# Side-chain replacements in an antibody Fv designed against TusB

The target is the sulfurtransferase complex subunit TusB from Idiomarina.

Target sequence: MSKNYAVIQLSAELECARSALDLVLSLASLDQSVQLIMLDNAWMSLQSELHKRYGLLELLDVDPVLIASASEPALEDGDIEFQWIAKRDVNALLADYAEVITCN

Starting Fv, numbered sequentially along each chain: VH: EVQLVESGAEVKKPGSSVKVSCKASGYTFTSYIIHWVRQAPGQGLEWMGGIIIALNFHYYAQKFQGRVTITADESTSTAYMELSSLRSEDTAVYYCARIDYDDQDGFDVWGQGTTVTVSS VL: QSALTQPASVSGSLGQSVTISCTGTSSGIGKYDIDSWYQQHPGKAPNLMIYENKRASGVSNRFSGSKSGNTASLTISGLQAEDEADYYCSSRGGFEFMVFGGGTKLTVL

A model of the two together, with the target as the first chain:
Amino acid sequence: MSKNYAVIQLSAELECARSALDLVLSLASLDQSVQLIMLDNAWMSLQSELHKRYGLLELLDVDPVLIASASEPALEDGDIEFQWIAKRDVNALLADYAEVITCN
Amino acid sequence: EVQLVESGAEVKKPGSSVKVSCKASGYTFTSYIIHWVRQAPGQGLEWMGGIIIALNFHYYAQKFQGRVTITADESTSTAYMELSSLRSEDTAVYYCARIDYDDQDGFDVWGQGTTVTVSS
Amino acid sequence: QSALTQPASVSGSLGQSVTISCTGTSSGIGKYDIDSWYQQHPGKAPNLMIYENKRASGVSNRFSGSKSGNTASLTISGLQAEDEADYYCSSRGGFEFMVFGGGTKLTVL
């Protein structure tokens, strides 16, 4: 798997989450391969008022959101698939992307 | 006043194409997704596809892949659905409907429907 | 056949209550989370009644939605003649962004 972009979401604040998601959806709609990565507690935006919009990731054939945190998050049942990676492994993963964009 | 107004009824021969328009007014066009749903006489609702206006990204139900084309023109706030290679079973009422791009709170506004009759 | 199962018809008397059920799947590729209900009178476009168990704007409080597991229910209390219509549940599913139930015809006696 070769992806052009990693978009890193640093917080669950609505504007940060919206910016990251909008960027991912825009890149995907232009046939760019992109990964959304949520650091630490940023994953809480999956339960926010944006929760239905995350469903569009599957429609645009984007891989599941990657949550990078110290321990696997305690997510309740939802419609959104996700994968988890230990935060200590994230820097090695980022070396595989052509572009890394951080949303604060 | 939020409205979706569709183009008029069409009578078509098998093998031809039809293009239905859906003009939006009273709201920010790019804040919504436009979907197309049809209903054959005496039948239920059948989803055909949609377009995310803000992304200019269209998608189709598998059944219609290859025959349907959904587009939009932001400058006129109008969405279009074109169905090609028409058959008699395509006789139906064709609706456009909107859904909020962010909240996706169901189809809150529908067009009045366009009757397409396919007969030889 | 629809992935969302509704009874073909239900009936009720004026002033009574009826419940229309809608059952989807709870897992697998065709997983469906039923989230909305539409009313359709003959010759008219469908009208959104319920989204995630909340009434749409302008909808009478006689209409209510509930969900338990993979089954959603639309309840109409104090039945009136104008409630006679077809009712559709819907859900978003995987690669098929939207799916509708087969519809339920409500007859008011």

Every structure and every effect on binding described here is predicted by computation rather than measured.

## 1. Heavy Y101D

Problem: Heavy Y101, in CDR-H3, rests against target R53 and L56. What happens with aspartate in its place?

Solution: Predicted affinity falls sharply, and the starting design remains the parent sequence. The candidate has no reliable placement on the target. A short, charged side chain probably cannot replace the ring's broad packing surface.

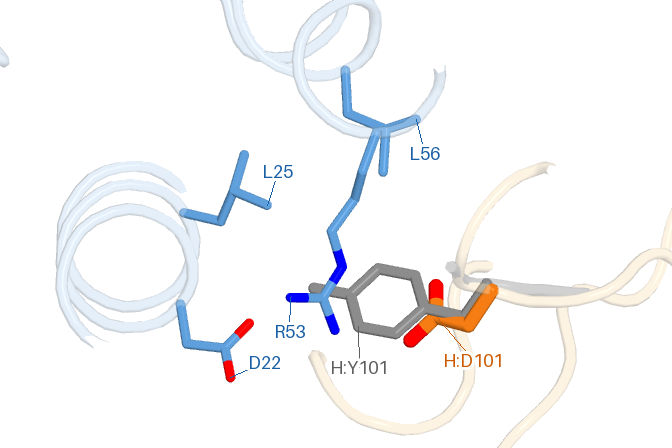
Heavy Y101D is laid onto the earlier pose, with the old side chain gray, the new one orange, and target D22, L25, R53 and L56 blue. Only one of the repeated predictions is pictured each time, with dashes for its possible hydrogen bonds; some don't hold up in repeat predictions, and the text doesn't count them.

## 2. Heavy L55I

Problem: Heavy L55, in CDR-H2, touches the helical target residues L25 and S29. How does its isomer isoleucine compare?

Solution: The candidate is predicted to bind much more weakly, so leucine stays. No dependable pose emerges. Isoleucine branches closer to the backbone, which suggests that shape matters here beyond hydrophobicity.

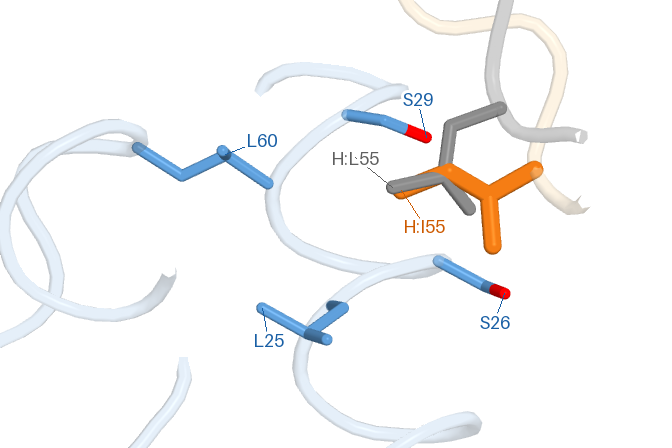
Heavy L55I is shown with target L25, S26, S29 and L60.

## 3. Light F95K

Problem: Light F95, in CDR-L3, has no consistent contact with the target. What does lysine do here?

Solution: Predicted affinity rises, and this candidate becomes the parent sequence. Light K95 forms a salt bridge with target D61, while light K31 gains one with target E58. A positive charge likely suits this acidic patch, which phenylalanine leaves unused.

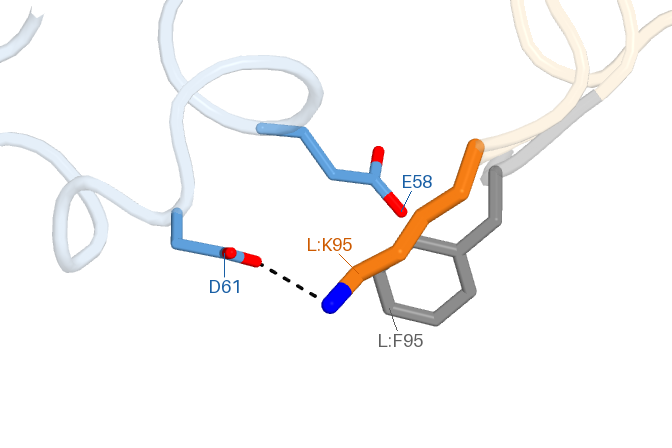
Light F95K appears beside target E58 and D61.

## 4. Light E52W

Problem: Light E52, in CDR-L2, lies against target K52 and forms a salt bridge with it. What follows from substituting tryptophan?

Solution: Predicted affinity is about the same, and the parent sequence is kept. The indole contacts target H51 and K52, so added packing may offset the lost charge pair.

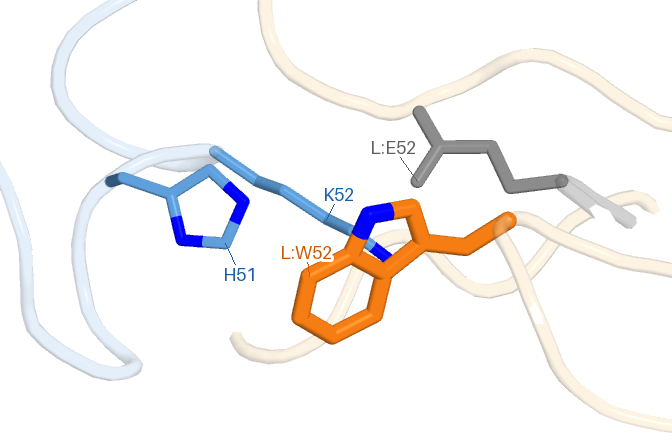
Light E52W is drawn with target H51 and K52.

## 5. Heavy Y101F

Problem: Heavy Y101 leans on target R53 and L56. What is the effect of phenylalanine, which has the ring without the hydroxyl?

Solution: This candidate is predicted to bind more weakly and is set aside. The ring still meets both residues, though the bridge from light K31 to target E58 disappears. The hydroxyl seems to matter, but these contacts do not show why.

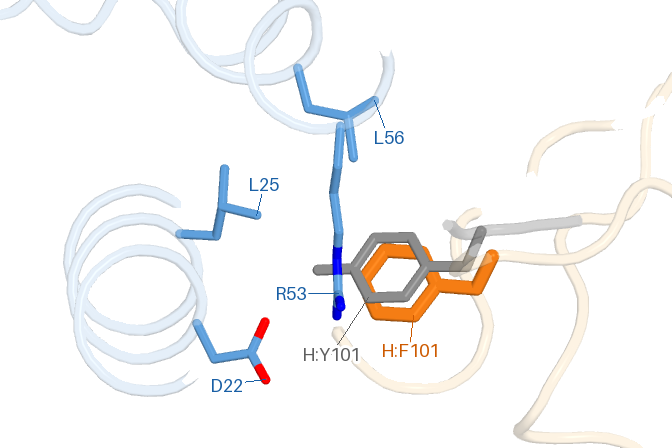
Heavy Y101F is shown among target D22, L25, R53 and L56.

## 6. Heavy L55Y

Problem: In the current parent sequence, heavy L55 touches target L25, S26 and S29. How does tyrosine fare?

Solution: Predicted affinity falls, and leucine is retained. Tyrosine hydrogen-bonds to target D22 and keeps S26, but leaves L25 and S29. Heavy Y101 also bonds to target D22, and light R92 reaches target G55. These additions apparently do not make up for leucine's fit.

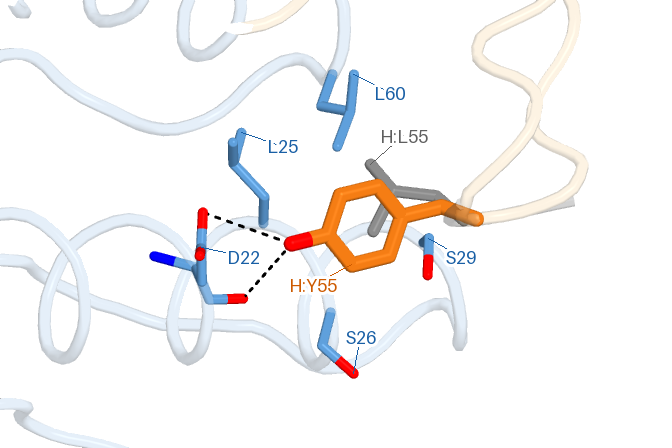
Heavy L55Y appears with target D22, L25, S26, S29 and L60.

## 7. Heavy L55F

Problem: What if heavy L55, against the same target L25, S26 and S29, becomes phenylalanine?

Solution: Binding is predicted to be weaker, so the parent sequence stands. All three contacts persist, heavy Y101 gains a hydrogen bond to target D22, and light K31 loses its bridge to target E58. A flat, bulky ring may fit this helical surface less well than leucine.

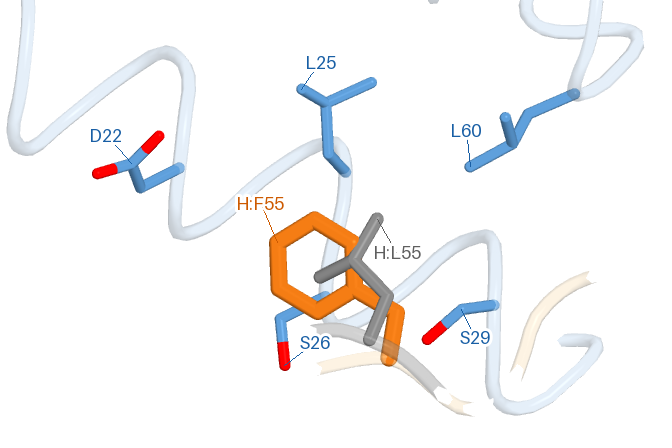
Heavy L55F is drawn with target D22, L25, S26, S29 and L60.

## 8. Light Y32K

Problem: Light Y32, in CDR-L1, only grazes target G55 and E58. What comes of placing lysine there?

Solution: Predicted affinity hardly moves, and the replacement is not kept. Lysine finds no lasting partner, and light K31 loses its bridge to target E58. A positive charge in an acidic neighbourhood does not guarantee a salt bridge.

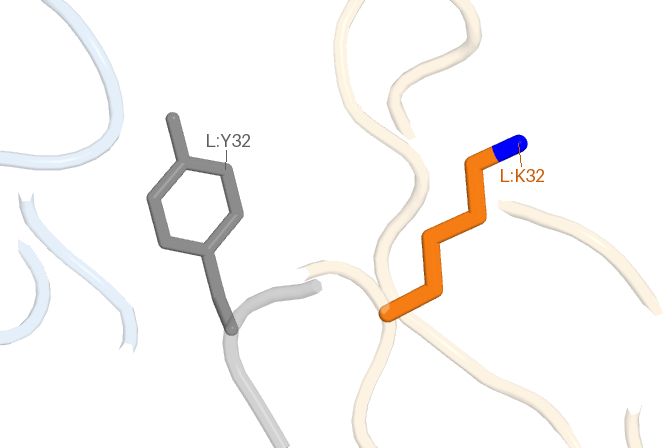
Light Y32K is shown with the old binder laid onto the new pose and no target residue close enough to draw.

## 9. Heavy Q104Y

Problem: Heavy Q104, in CDR-H3, sits against target K52 and hydrogen-bonds to its backbone. How does the design respond to tyrosine?

Solution: Predicted affinity falls steeply, so glutamine stays. The complex cannot be modelled with confidence. The rigid ring may be too large for this spot and unable to reproduce the amide's hydrogen bond.

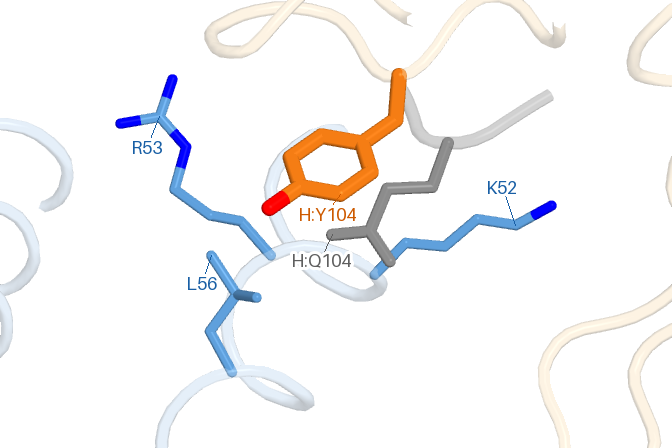
Heavy Q104Y appears with target K52, R53 and L56.

## 10. Light G94L

Problem: Light G94, in CDR-L3, just brushes target E58. What happens when it becomes leucine?

Solution: The candidate is predicted to bind more weakly and is dropped. Leucine still only skims target E58. Light K31 gains a hydrogen bond to the backbone of target D79, while heavy I52 loses target L56. Glycine's small size or flexibility may help the loop sit well.

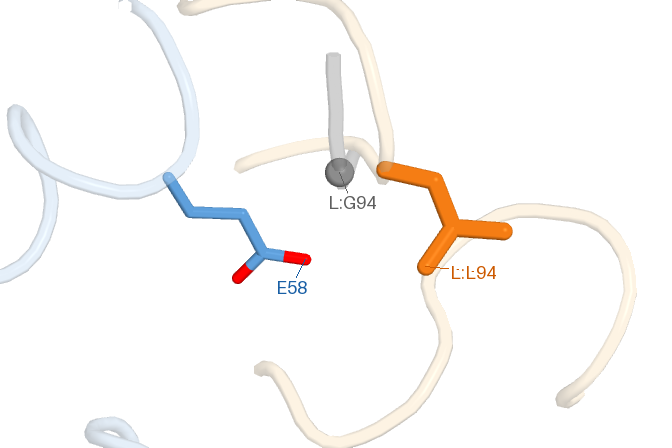
Light G94L is shown near target E58.

## 11. Light K31R

Problem: Light K31, in CDR-L1, makes a salt bridge with target E58. How does arginine compare?

Solution: Predicted affinity holds level, leaving the parent sequence as it is. Arginine makes the same bridge, so either positive side chain seems to serve.

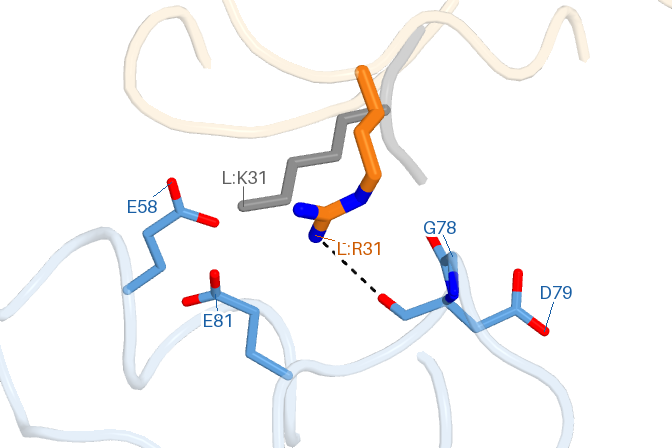
Light K31R is drawn with target E58, G78, D79 and E81.

## 12. Light Y32L

Problem: Light Y32 makes glancing contact with target G55 and E58. What does leucine do in its place?

Solution: There is little change in predicted affinity, and tyrosine stays. Leucine makes no persistent contact, and the bridge from light K31 to target E58 is lost. Together with light Y32K, this suggests that neither the ring nor that bridge contributes much.

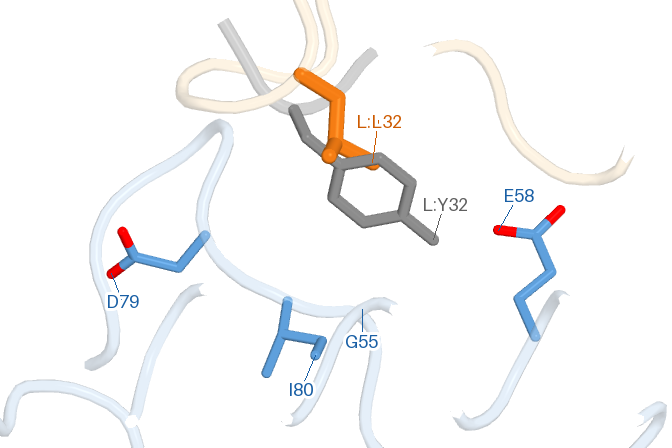
Light Y32L appears with target G55, E58, D79 and I80.

## 13. Heavy F57Y

Problem: Heavy F57, in CDR-H2, lies against target S29 and L60. What is the effect of adding a hydroxyl to make tyrosine?

Solution: The candidate is predicted to bind about as tightly as the parent sequence, which is retained. The ring keeps both contacts, and its hydroxyl finds no partner on the target.

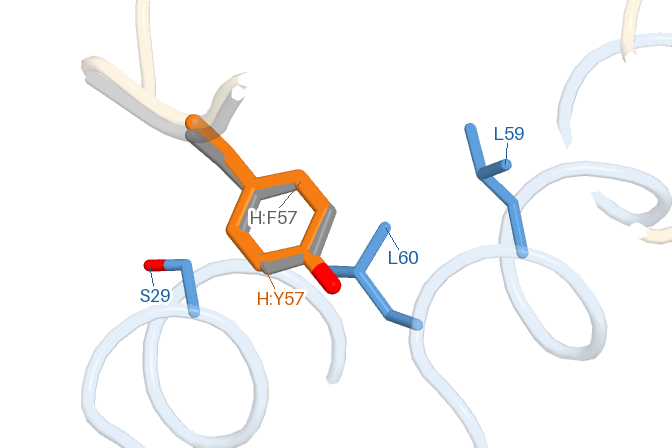
Heavy F57Y is shown with target S29, L59 and L60.

## 14. Heavy F57I

Problem: What if heavy F57, touching target S29 and L60, becomes isoleucine?

Solution: This candidate is predicted to bind more tightly and becomes the parent sequence. Isoleucine keeps both contacts and adds target L25. Heavy L55 shifts from target L25 to D22, and heavy Y101 gains hydrogen bonds to target D22 and R53, although heavy I52 loses target L56. The compact hydrophobic side chain may let both heavy-chain loops settle more favorably.

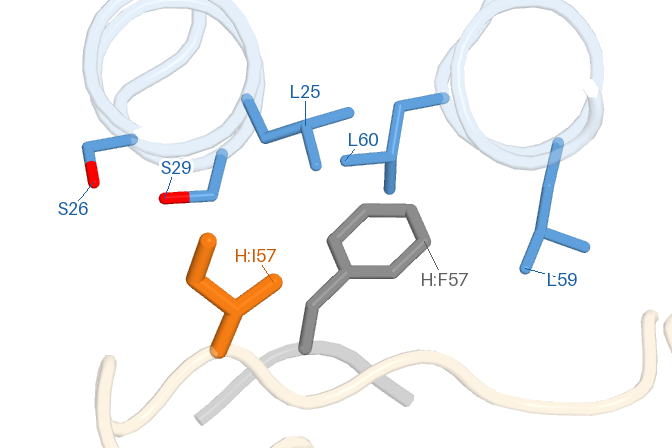
Heavy F57I is drawn among target L25, S26, S29, L59 and L60.

## 15. Heavy H58P

Problem: Heavy H58, in CDR-H2, does not consistently reach the target. How does proline fare?

Solution: Predicted affinity is essentially unchanged, and histidine is kept. Proline makes only faint contact with target L60. The loop appears to tolerate a constrained backbone here without benefiting from it.

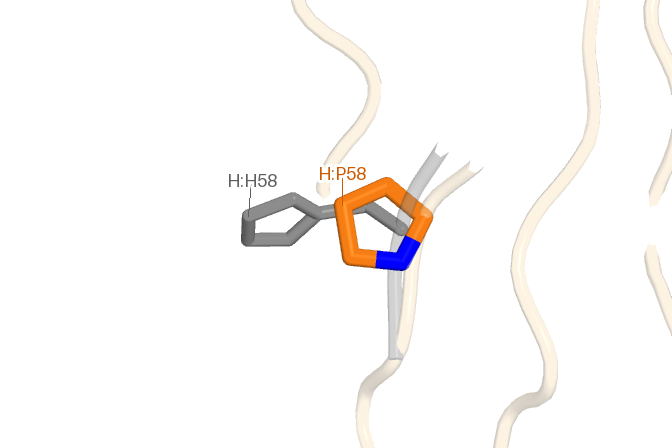
Heavy H58P is shown with no target residue near enough to draw.

## 16. Heavy D103T

Problem: Heavy D103, in CDR-H3, hydrogen-bonds through its backbone to target K52. What follows from a change to threonine?

Solution: Predicted affinity rises, and the replacement joins the parent sequence. Threonine lacks that bond and only brushes target E49 and K52, so the contacts do not explain the gain. Removing a negative charge near target E49, from an already acidic loop, may ease repulsion.

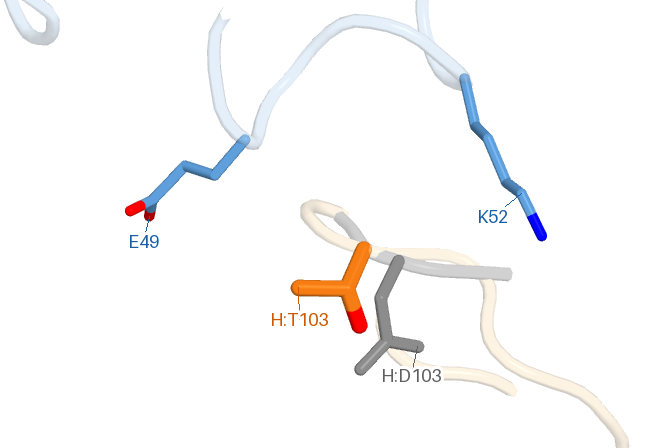
Heavy D103T appears beside target E49 and K52.

## 17. Heavy I57N

Problem: Heavy I57 now sits against target L25, S26 and S29. What does asparagine, similar in size but polar, do there?

Solution: Weaker binding is predicted, so isoleucine stays. Asparagine touches and hydrogen-bonds to target S29 but gives up L25 and S26. Heavy Y101 loses its bond to target D22 and its backbone bond to target R53, and heavy L55 moves from target D22 to L25. Heavy I52 regains target L56, and light E52 bonds to target H51. Nonpolar packing at heavy position 57 seems worth more than these gains.

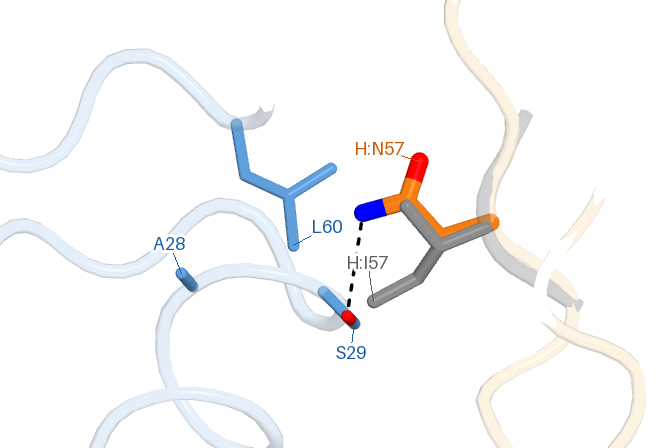
Heavy I57N is shown with target A28, S29 and L60, with the old binder laid onto the new pose.

## 18. Heavy L55Y

Problem: With heavy I57 and T103 in place, heavy L55 rests on target D22. How does tyrosine fare in this setting?

Solution: Predicted affinity falls by a large margin, and the parent sequence is kept. Tyrosine contacts target D22 and hydrogen-bonds to it. Heavy Y59 gains target L56, while heavy D102 loses both its packing against target L50 and its proximity to the like-charged target E49. The contacts do not account for the size of the fall, though the ring may disturb how the loops sit.

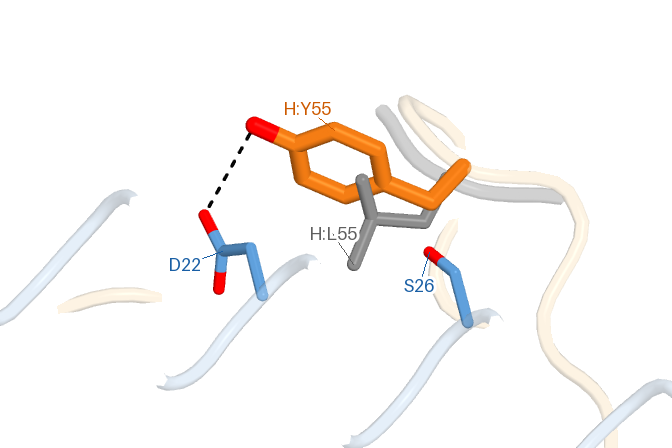
Heavy L55Y is drawn with target D22 and S26.

## What the predictions favor

The best design carries light F95K, heavy F57I and heavy D103T, and is predicted to bind much more tightly than the starting Fv, with a confidently modelled interface.

Final sequence: VH: EVQLVESGAEVKKPGSSVKVSCKASGYTFTSYIIHWVRQAPGQGLEWMGGIIIALNIHYYAQKFQGRVTITADESTSTAYMELSSLRSEDTAVYYCARIDYDTQDGFDVWGQGTTVTVSS VL: QSALTQPASVSGSLGQSVTISCTGTSSGIGKYDIDSWYQQHPGKAPNLMIYENKRASGVSNRFSGSKSGNTASLTISGLQAEDEADYYCSSRGGKEFMVFGGGTKLTVL

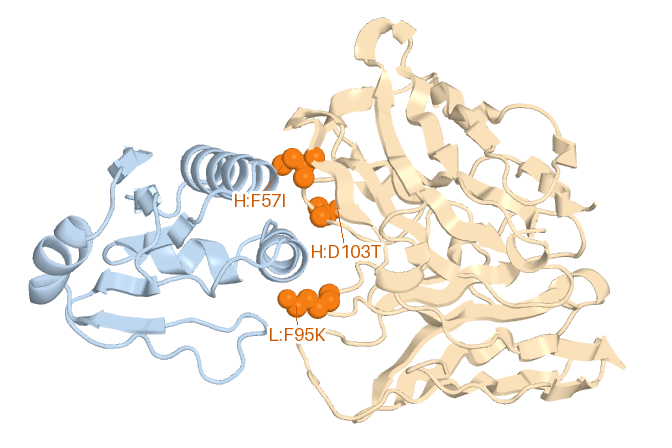
The whole final complex shows the target in pale blue, the binder in pale orange, and the side chains that differ from the start as orange spheres.

The predictions favor well-fitted hydrophobic side chains against the target's helices. Heavy L55 meets target D22, and heavy I57 covers target L25, S26 and S29. Heavy Y59 lies on target L59 and L60, and light F97 on target L56 and L59. Heavy position 101 does best with tyrosine, which combines packing against target R53 and L56 with hydrogen bonds to target D22 and R53.

Around this core, the models favor complementary charges. Light K95 pairs with target D61, and heavy D102 with target R18 and R53. Target K52 bridges to heavy D105, light D35 and light E52, with heavy Q104 alongside and light R92 bonded to its backbone. At heavy position 103, neutral threonine is preferred to aspartate.

The predictions argue against aromatic rings or isoleucine at heavy 55, asparagine at heavy 57, aspartate or phenylalanine at heavy 101, tyrosine at heavy 104 and leucine at light 94. In CDR-H2 especially, they favor keeping a good nonpolar fit over trading it for a hydrogen bond.